A binder for this site on a DUF1203 domain-containing protein from Bacteroidota faces mixed chemistry. Nonpolar side chains lie among hydroxyls, amides and exposed backbone, and covering the former risks stripping water from the latter without supplying new hydrogen bonds.

Target sequence: MRKFKIVPLSKEYAAQIRSTGTDSFGYAVIEQIATGLGPCRVSLKPFKKGIDTRLLISHSPFDIENPYNQPGPVFINKEEVEEYTDIHRFPPEIKANKKSFPLTLIGYSKEQLMVYTQQVGNDDVDELIPNLFDLHPEIDYLHARNAQACCYICKIERVSAPAL

Starting minibinder: RKIFDMTVKELIDLVNEEAEKHKSTEVGAVLNKLVIMYEYVDENGGEPSEETKFNFKQIAKRYEKAQKKYKLHPKIDKVVEDLKKVYKV

Predicted starting complex, target first:
């Protein structure tokens, strides 16, 4: 089975926003006590409602220019958290909560066209991702989004077979 | 179980064409979300939550603004109308 790589927002990116109080587009961050589960886009873990403080920021989910790249709202934890580190496995706390985190996977080509969509549903997302990459060579990378809210969660990249 | 006349693949092709034609992230972003919602309804059906209805209302408002500004393909108007019926908005 081919591996994949989960790409969260980096700890360093979030730290810079915390230190300046502004996002990468120059807008002031909005600080809130969490009223929903998020997740935090750095740790890829749910917020504790009523307990965690979160920052709402504008974030561009694509690394290069394309017709779909408009900045959208994402949440990060106000307090420093560890970046999601188990990158060859889909975040288990998101995967486990299908009610709050119904997932869709959206495939983009190297030409930055939307070429595939796949509801995760009751499937094991850790099996689904490598199968999609194998069956659909036109998919350069995937985005994971909440299937109902449509909000961006993380990027998912291909990983070649390990070198000998 | 088919809820819509247009397939998700047909919608993706139409959305890519419109996004490339207008070269506007305002257009691309709203159409991307419509594809996600269309696929979800096509696959799952069922009654949406109040949060989902609210999110769709905001997306539909953004679509209507983009449609007036860019004159997007009328088949996408049909997609939005069909989603409004499912979401009862």
């Amino acid at each position: 089975m081919r591996k994949f790589k989960i790409v969260p927002l980096s700890k360093e990116y979030a730290a810079q926003i915390r230190s300046t109080g502004t996002d990468s587009f120059g807008y002031a961050v909005i600080e809130q006590i969490a009223t929903g589960l998020g997740p935090c886009r750095v740790s890829l873990k749910p917020f504790k409602k009523g307990i965690d403080t979160r920052l709402l920021i504008s974030h561009s989910p694509f690394d290069i220019e394309n017709p779909y790249n408009q900045p959208g709202p994402v949440f990060i934890n106000k307090e420093e958290v560890e970046e999601y580190t188990d990158i060859h496995r889909f975040p288990p706390e998101i995967k486990a909560n299908k009610k709050s985190f119904p997932l869709t996977l959206i495939g983009y080509s190297k030409e930055q066209l939307m070429v595939y969509t796949q509801q995760v549903g009751n499937d094991d997302v850790d099996e689904l991702i490598p199968n999609l990459f194998d069956l659909h060579p036109e998919i350069d990378y995937l985005h994971a989004r909440n299937a109902q809210a449509c909000c961006y969660i993380c990027k998912i990249e291909r990983v070649s077979a390990p070198a000998l | 179980r088919k809820i819509f006349d247009m397939t998700v693949k047909e919608l993706i092709d139409l959305v890519n064409e419109e996004a490339e034609k207008h070269k506007s992230t305002e257009v691309g972003a709203v159409l991307n979300k419509l594809v996600i919602m269309y696929e979800y309804v096509d696959e799952n059906g069922g009654e949406p939550s109040e949060e989902t209805k609210f999110n769709f209302k905001q997306i539909a408002k953004r679509y209507e603004k983009a449609q007036k500004k860019y004159k997007l393909h009328p088949k996408i108007d049909k997609v939005v109308e069909d989603l409004k019926k499912v979401y009862k908005v």

Helix 1 of the binder lies against target P67, Y68, L113 and M114. Helix 2 crosses the target's strands and neighbouring loops, and helix 3 reaches target Q70. All structures and outcomes here are computed predictions rather than measurements. Each variant makes swaps in the binder and is compared with the current lead, initially the starting design.

## Variant 1

A19W/T25Y/Y40L is predicted to be very harmful. In the lead, binder A19 rests on target P67 and Y68, binder T25 on target N69 and Q70, and binder Y40 hydrogen-bonds to target Q148. The new rings may crowd the loop, and leucine cannot keep that hydrogen bond, but the variant has no reliable placement in which to check either idea.

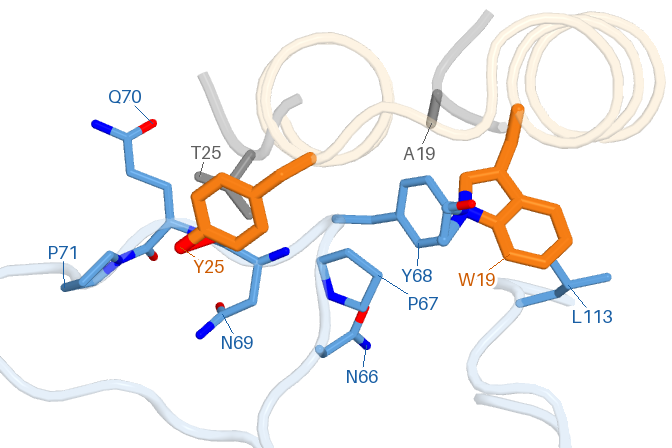
T25Y and A19W near target P67, Y68, N69 and Q70, with old side chains gray, new ones orange and target residues blue. Dashes in these pictures mark polar contacts in a single prediction; the text counts only contacts that most of the models share.

## Variant 2

G28L is expected to hurt. Binder G28, on helix 2, only grazes target P67 and Y68, and with leucine there the complex cannot be modelled with confidence. The lack of a side chain may be what lets the helix approach this loop.

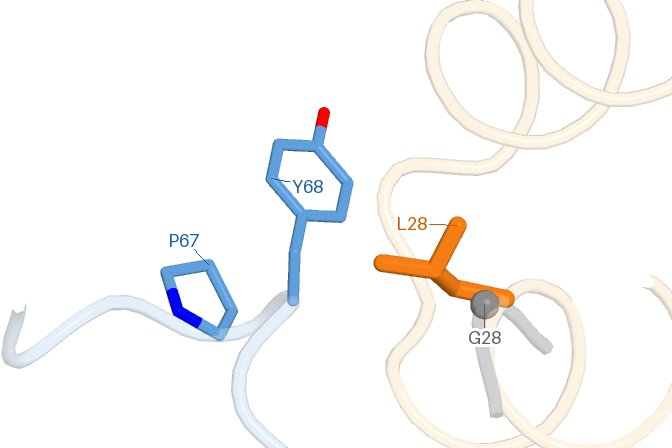
G28L beside target P67 and Y68.

## Variant 3

N16D/E20L is predicted to be helpful and becomes the current lead. On helix 1, D16 keeps the asparagine's hydrogen bonds to target Y68 and the M114 backbone, while binder L20 lies on target L113 as glutamate did. Leucine plausibly suits that nonpolar neighbour better, but the contacts are unchanged and neither swap is tested alone.

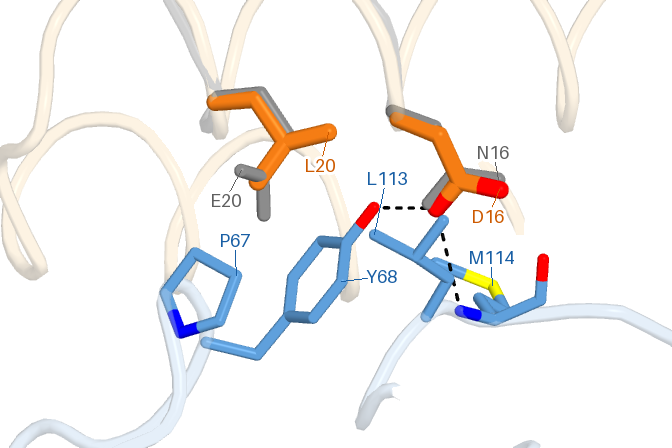
N16D and E20L with target Y68, L113 and M114.

## Variant 4

V8T/I12H/N32S/Y40E is expected to hurt badly. In the lead, binder I12 covers target M114, V115 and Y116, binder N32 meets target Y68, Y108 and M114, and binder Y40 lies across target Q119, A147 and Q148. Binder V8 is peripheral. No dependable binding mode emerges for the variant, perhaps because so much packing surface becomes smaller or more polar at once.

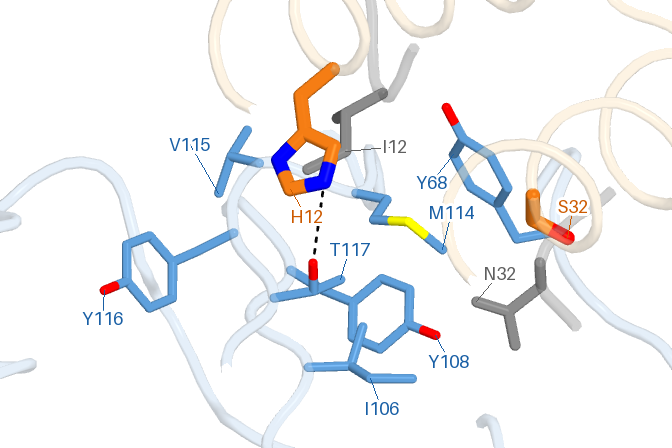
I12H and N32S among target Y68, Y108, M114, V115 and Y116.

## Variant 5

N32L is predicted to be very helpful and is carried forward. This helix 2 position gives up its hydrogen bond to target Y108 but stays against target Y68 and M114. Elsewhere, binder K9 gains a hydrogen bond to the backbone of target V115. An aromatic ring and a methionine make largely nonpolar surroundings, where the amide's hydrogen bond probably fails to repay the cost of shedding water.

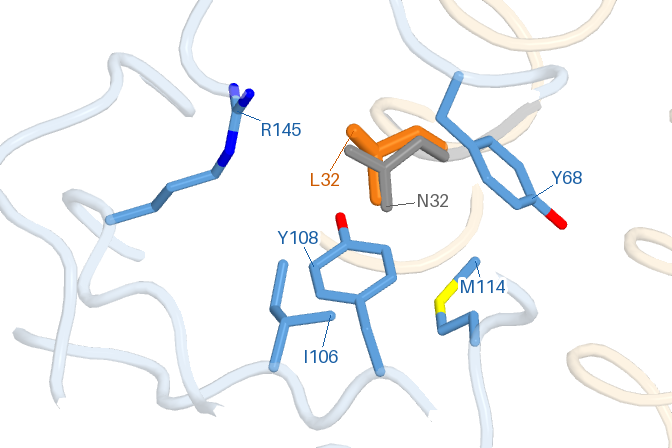
N32L with target Y68, Y108 and M114.

## Variant 6

K9Q/T52G/Q58E is predicted to be harmless but brings no gain, so the lead stands. Binder Q9 bonds to the target V115 backbone just as lysine does, and the two helix 3 positions hardly engage the target. Hydrogen bonds to target Q119 disappear while others form to target Y68 and Q148, possibly an even trade.

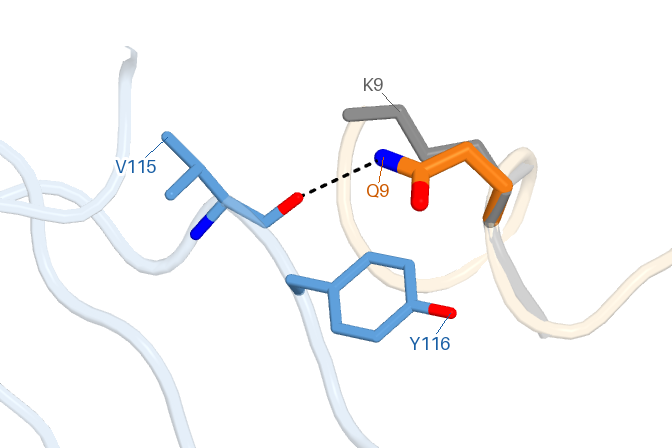
K9Q beside target V115 and Y116.

## Variant 7

K9I/V15L/K33V/T52V is expected to hurt considerably. Binder I9 leans on target Y116, but its side chain cannot bond to the target V115 backbone. Binder L15 nearly loses target Y68, and binder I36 leaves target T104. The valines at binder positions 33 and 52 touch target C150 and Q148 respectively, apparently without making up for these losses.

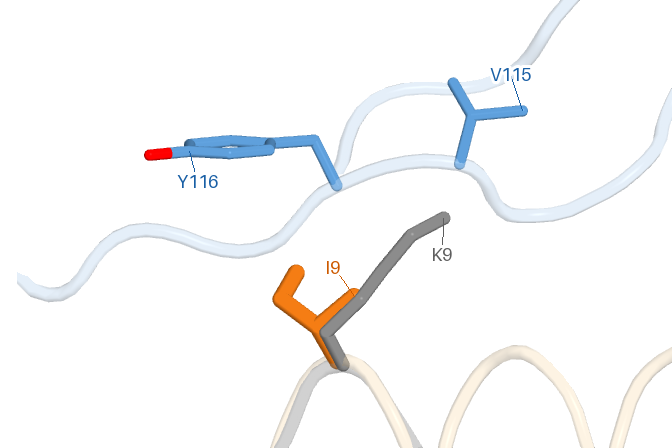
K9I beside target V115 and Y116.

## Variant 8

I12F/L32V/M37K/E39Q is predicted to be strongly harmful. Binder F12 keeps isoleucine's partners and binder K37 gains a hydrogen bond to the target Q148 backbone. However, the shorter binder V32 no longer reaches target M114, and binder Q39 lacks glutamate's bonds to target T104 and the Q118 and Q119 backbone. Thinner packing on the methionine is one plausible cause among several.

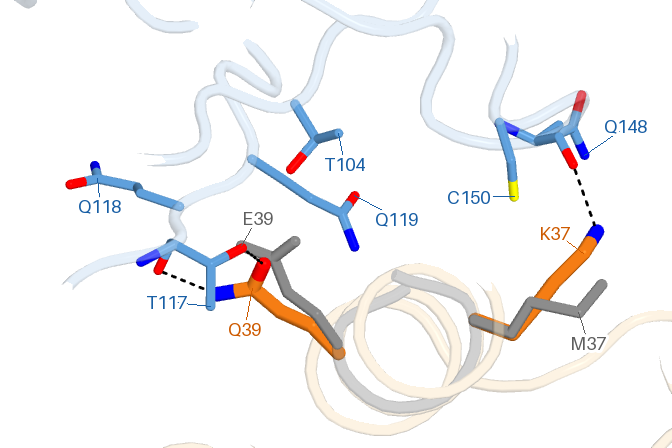
E39Q and M37K with target T104, T117, Q119, Q148 and C150.

## Variant 9

Together, I12L/I36K is expected to hurt greatly. Binder L12 preserves the old contacts, whereas binder K36 trades packing on target A147 and C150 for hydrogen bonds to target T104 and T117. Binder E39 loses its own bond to target T104, and binder K9 releases target V115. Burying a charge beside target I106 may cost more than the new bonds return.

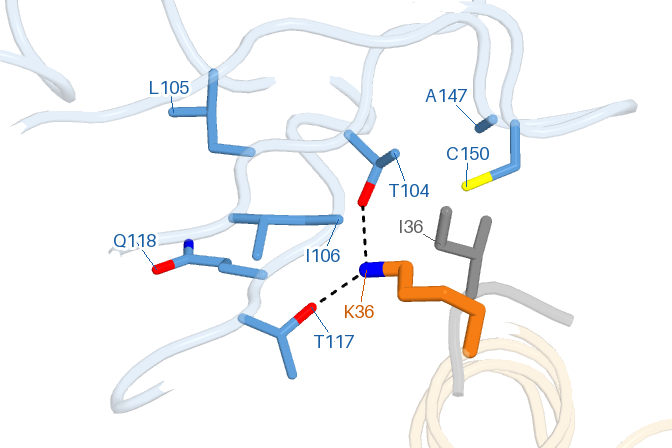
I36K among target T104, I106, T117, A147 and C150.

## Variant 10

A19R/L32I is predicted to be highly harmful. Both binder positions lose contact with target Y68: R19 bonds instead to the target Q112 backbone, and I32 sits against target Q70 and M114. Binder V15 also loses its packing on that tyrosine, and binder D16 its hydrogen bond. Although binder L20 now touches the ring, the pattern suggests that the fit around it is disrupted.

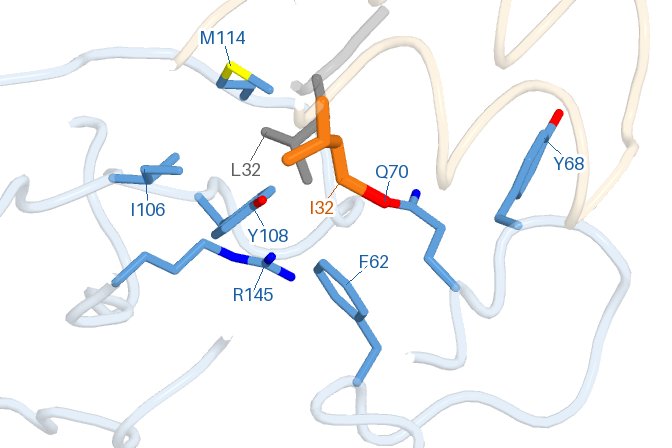
L32I with target Y68, Q70 and M114.

## Variant 11

K9Q/A29G/E39D is expected to help, and all three swaps enter the lead. Binder Q9 retains the bond to the target V115 backbone, binder G29 eases off target Q70, and binder D39 keeps a hydrogen bond to target T117 while dropping glutamate's others. The backbone of binder D16 gains a bond to target Y68. Glycine may give that loop room, but the contacts do not clearly explain the gain.

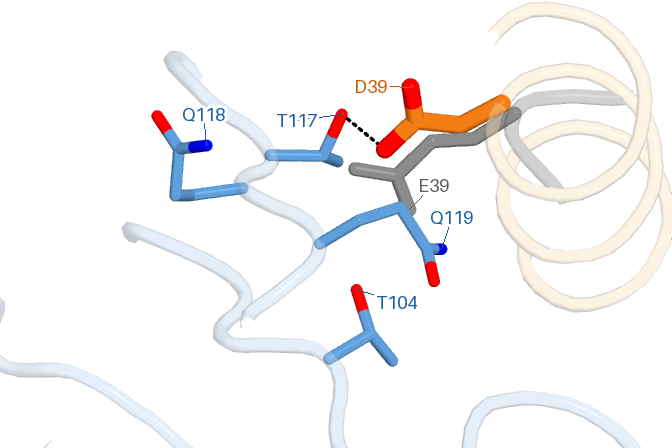
E39D near target T104, T117, Q118 and Q119.

## Variant 12

On its own, I36K is predicted to be harmful. The lysine again bonds to target T104 and T117 and leaves target A147, while binder D39 loses its bond to target T117 and binder Y40 comes off target Q119. Lysine appears to compete with its neighbour for a polar partner while filling the nonpolar space less well than isoleucine.

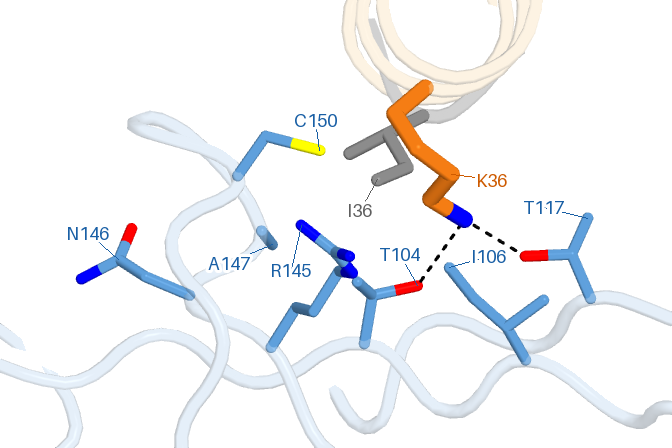
I36K with target T104, I106, T117, A147 and C150.

## Variant 13

V15A/D39Q is expected neither to help nor to hurt, and is not kept. Binder A15 exchanges packing on target Y68 for a hydrogen bond from its own backbone. Binder Q39 still bonds to target T117 and also reaches that residue's backbone. Position 39 therefore seems not to need a charge, and glutamine there is unlikely to explain variant 8 by itself.

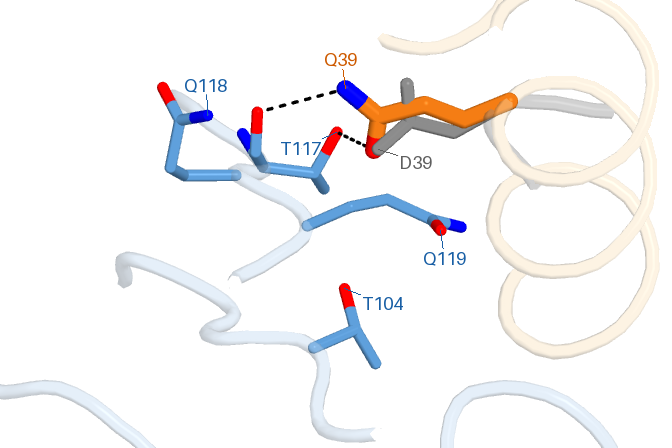
D39Q near target T117 and Q119.

## Variant 14

R1S/P48F/T52G/N55S is predicted to be helpful and takes over as the current lead. Helix 3 gives up the hydrogen bonds from T52 and N55 to target Q148, but the backbone of binder S49 now bonds to that glutamine. Binder S55 settles on target A149, and binder M37 on target C150. Binder F48 only skims the target, and S1 has no lasting contact. Smaller side chains may allow a closer approach, though no single swap can be credited.

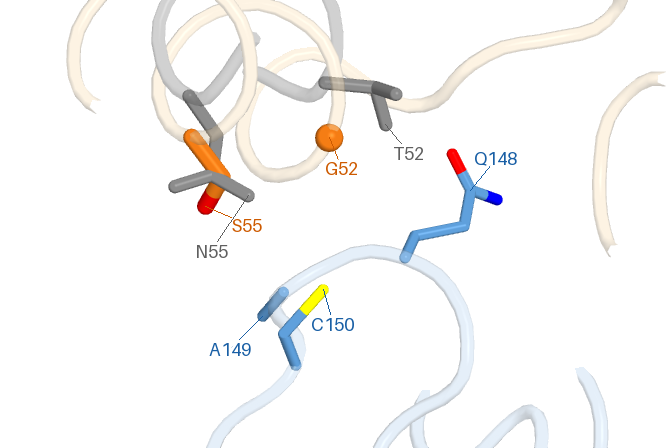
N55S and T52G beside target Q148, A149 and C150.

## Variant 15

K33T is predicted to be harmless, with no advantage, and the lead keeps its lysine. Threonine maintains contact with target C150 and removes a positive charge from beside target R145. That repulsion may be weak, or its relief may be offset by the shorter side chain.

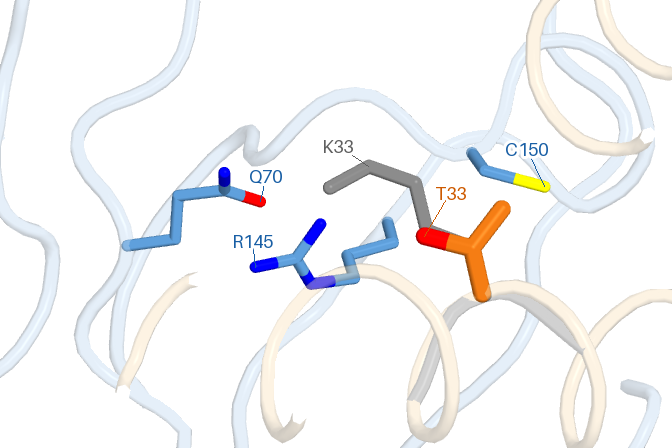
K33T with target Q70, R145 and C150.

## Variant 16

L32G/Y40R is expected to hurt. Binder G32 scarcely reaches target Y68 and M114, whereas binder R40 keeps tyrosine's packing partners and moves its hydrogen bond from target Q148 to Q119. Binder S55 also leaves target A149. The gap left by leucine is a likely cause, although arginine may contribute.

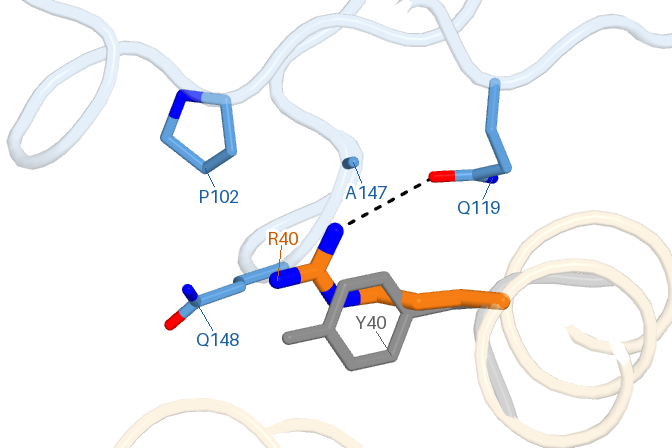
Y40R with target Q119, A147 and Q148.

## Variant 17

G29I/L32F/E47Y/F48Y is predicted to be severely harmful. Binder I29 presses on target Q70, binder F32 extends to target I106 and R145, and the loop tyrosines make little or no contact. Meanwhile, binder I36 loses target T104 and binder S55 loses target A149. The added bulk may wedge helix 2 out of its seat.

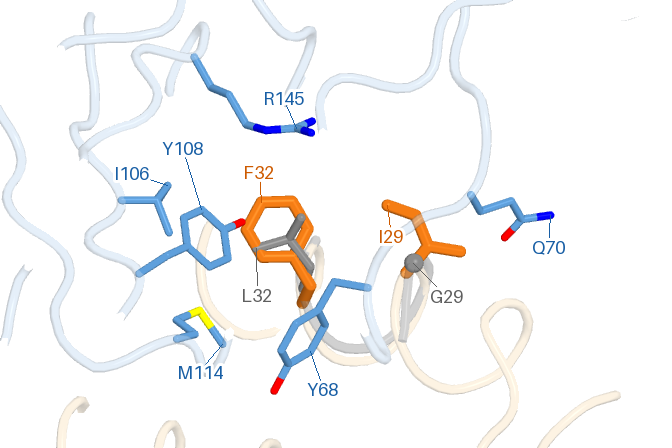
L32F and G29I among target Y68, Q70, I106, M114 and R145.

## The resulting design

The best design overall is variant 14, which is predicted to bind far better than the start. It carries R1S/K9Q/N16D/E20L/A29G/N32L/E39D/P48F/T52G/N55S.

Final sequence: SKIFDMTVQELIDLVDEEALKHKSTEVGGVLLKLVIMYDYVDENGGEFSEEGKFSFKQIAKRYEKAQKKYKLHPKIDKVVEDLKKVYKV

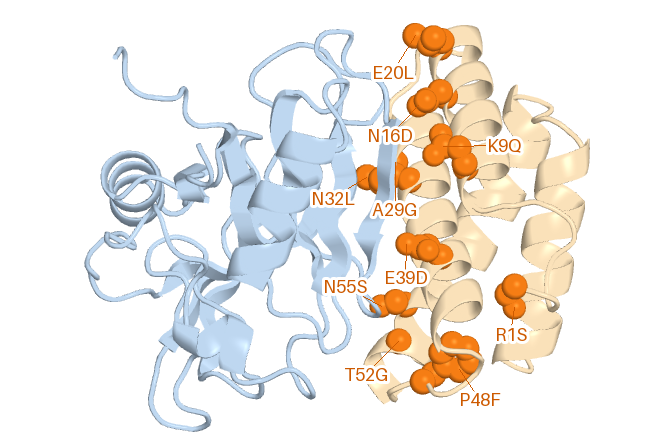
The final complex, with the target pale blue, the binder pale orange and side chains that differ from the start as orange spheres.

The predictions favor a closely fitted nonpolar centre on helix 2, with leucine at binder position 32 against target Y68 and M114, and isoleucine at 36 against target T104, I106, A147 and C150. Single swaps support both choices, each over a polar residue that makes hydrogen bonds.

Around this centre the evidence is mostly from combined swaps. On helix 1, the favored design has nonpolar I12 along target M114 to T117, nonpolar L20 on target L113, and D16 hydrogen-bonding to target Y68 and the M114 backbone. Binder position 39 suits a polar partner for target T117, charged or not, and binder Y40 offers both a ring and a hydroxyl to target Q148. Small residues are favored at binder positions 19, 28 and 29, facing the target Y68 loop, and fit at 52 and 55, near target Q148 and A149.

The predictions argue against lysine at binder position 36, added bulk against the target Y68 loop, and leaving leucine at binder position 32, where every smaller, larger or differently branched replacement appears in a variant expected to bind less well.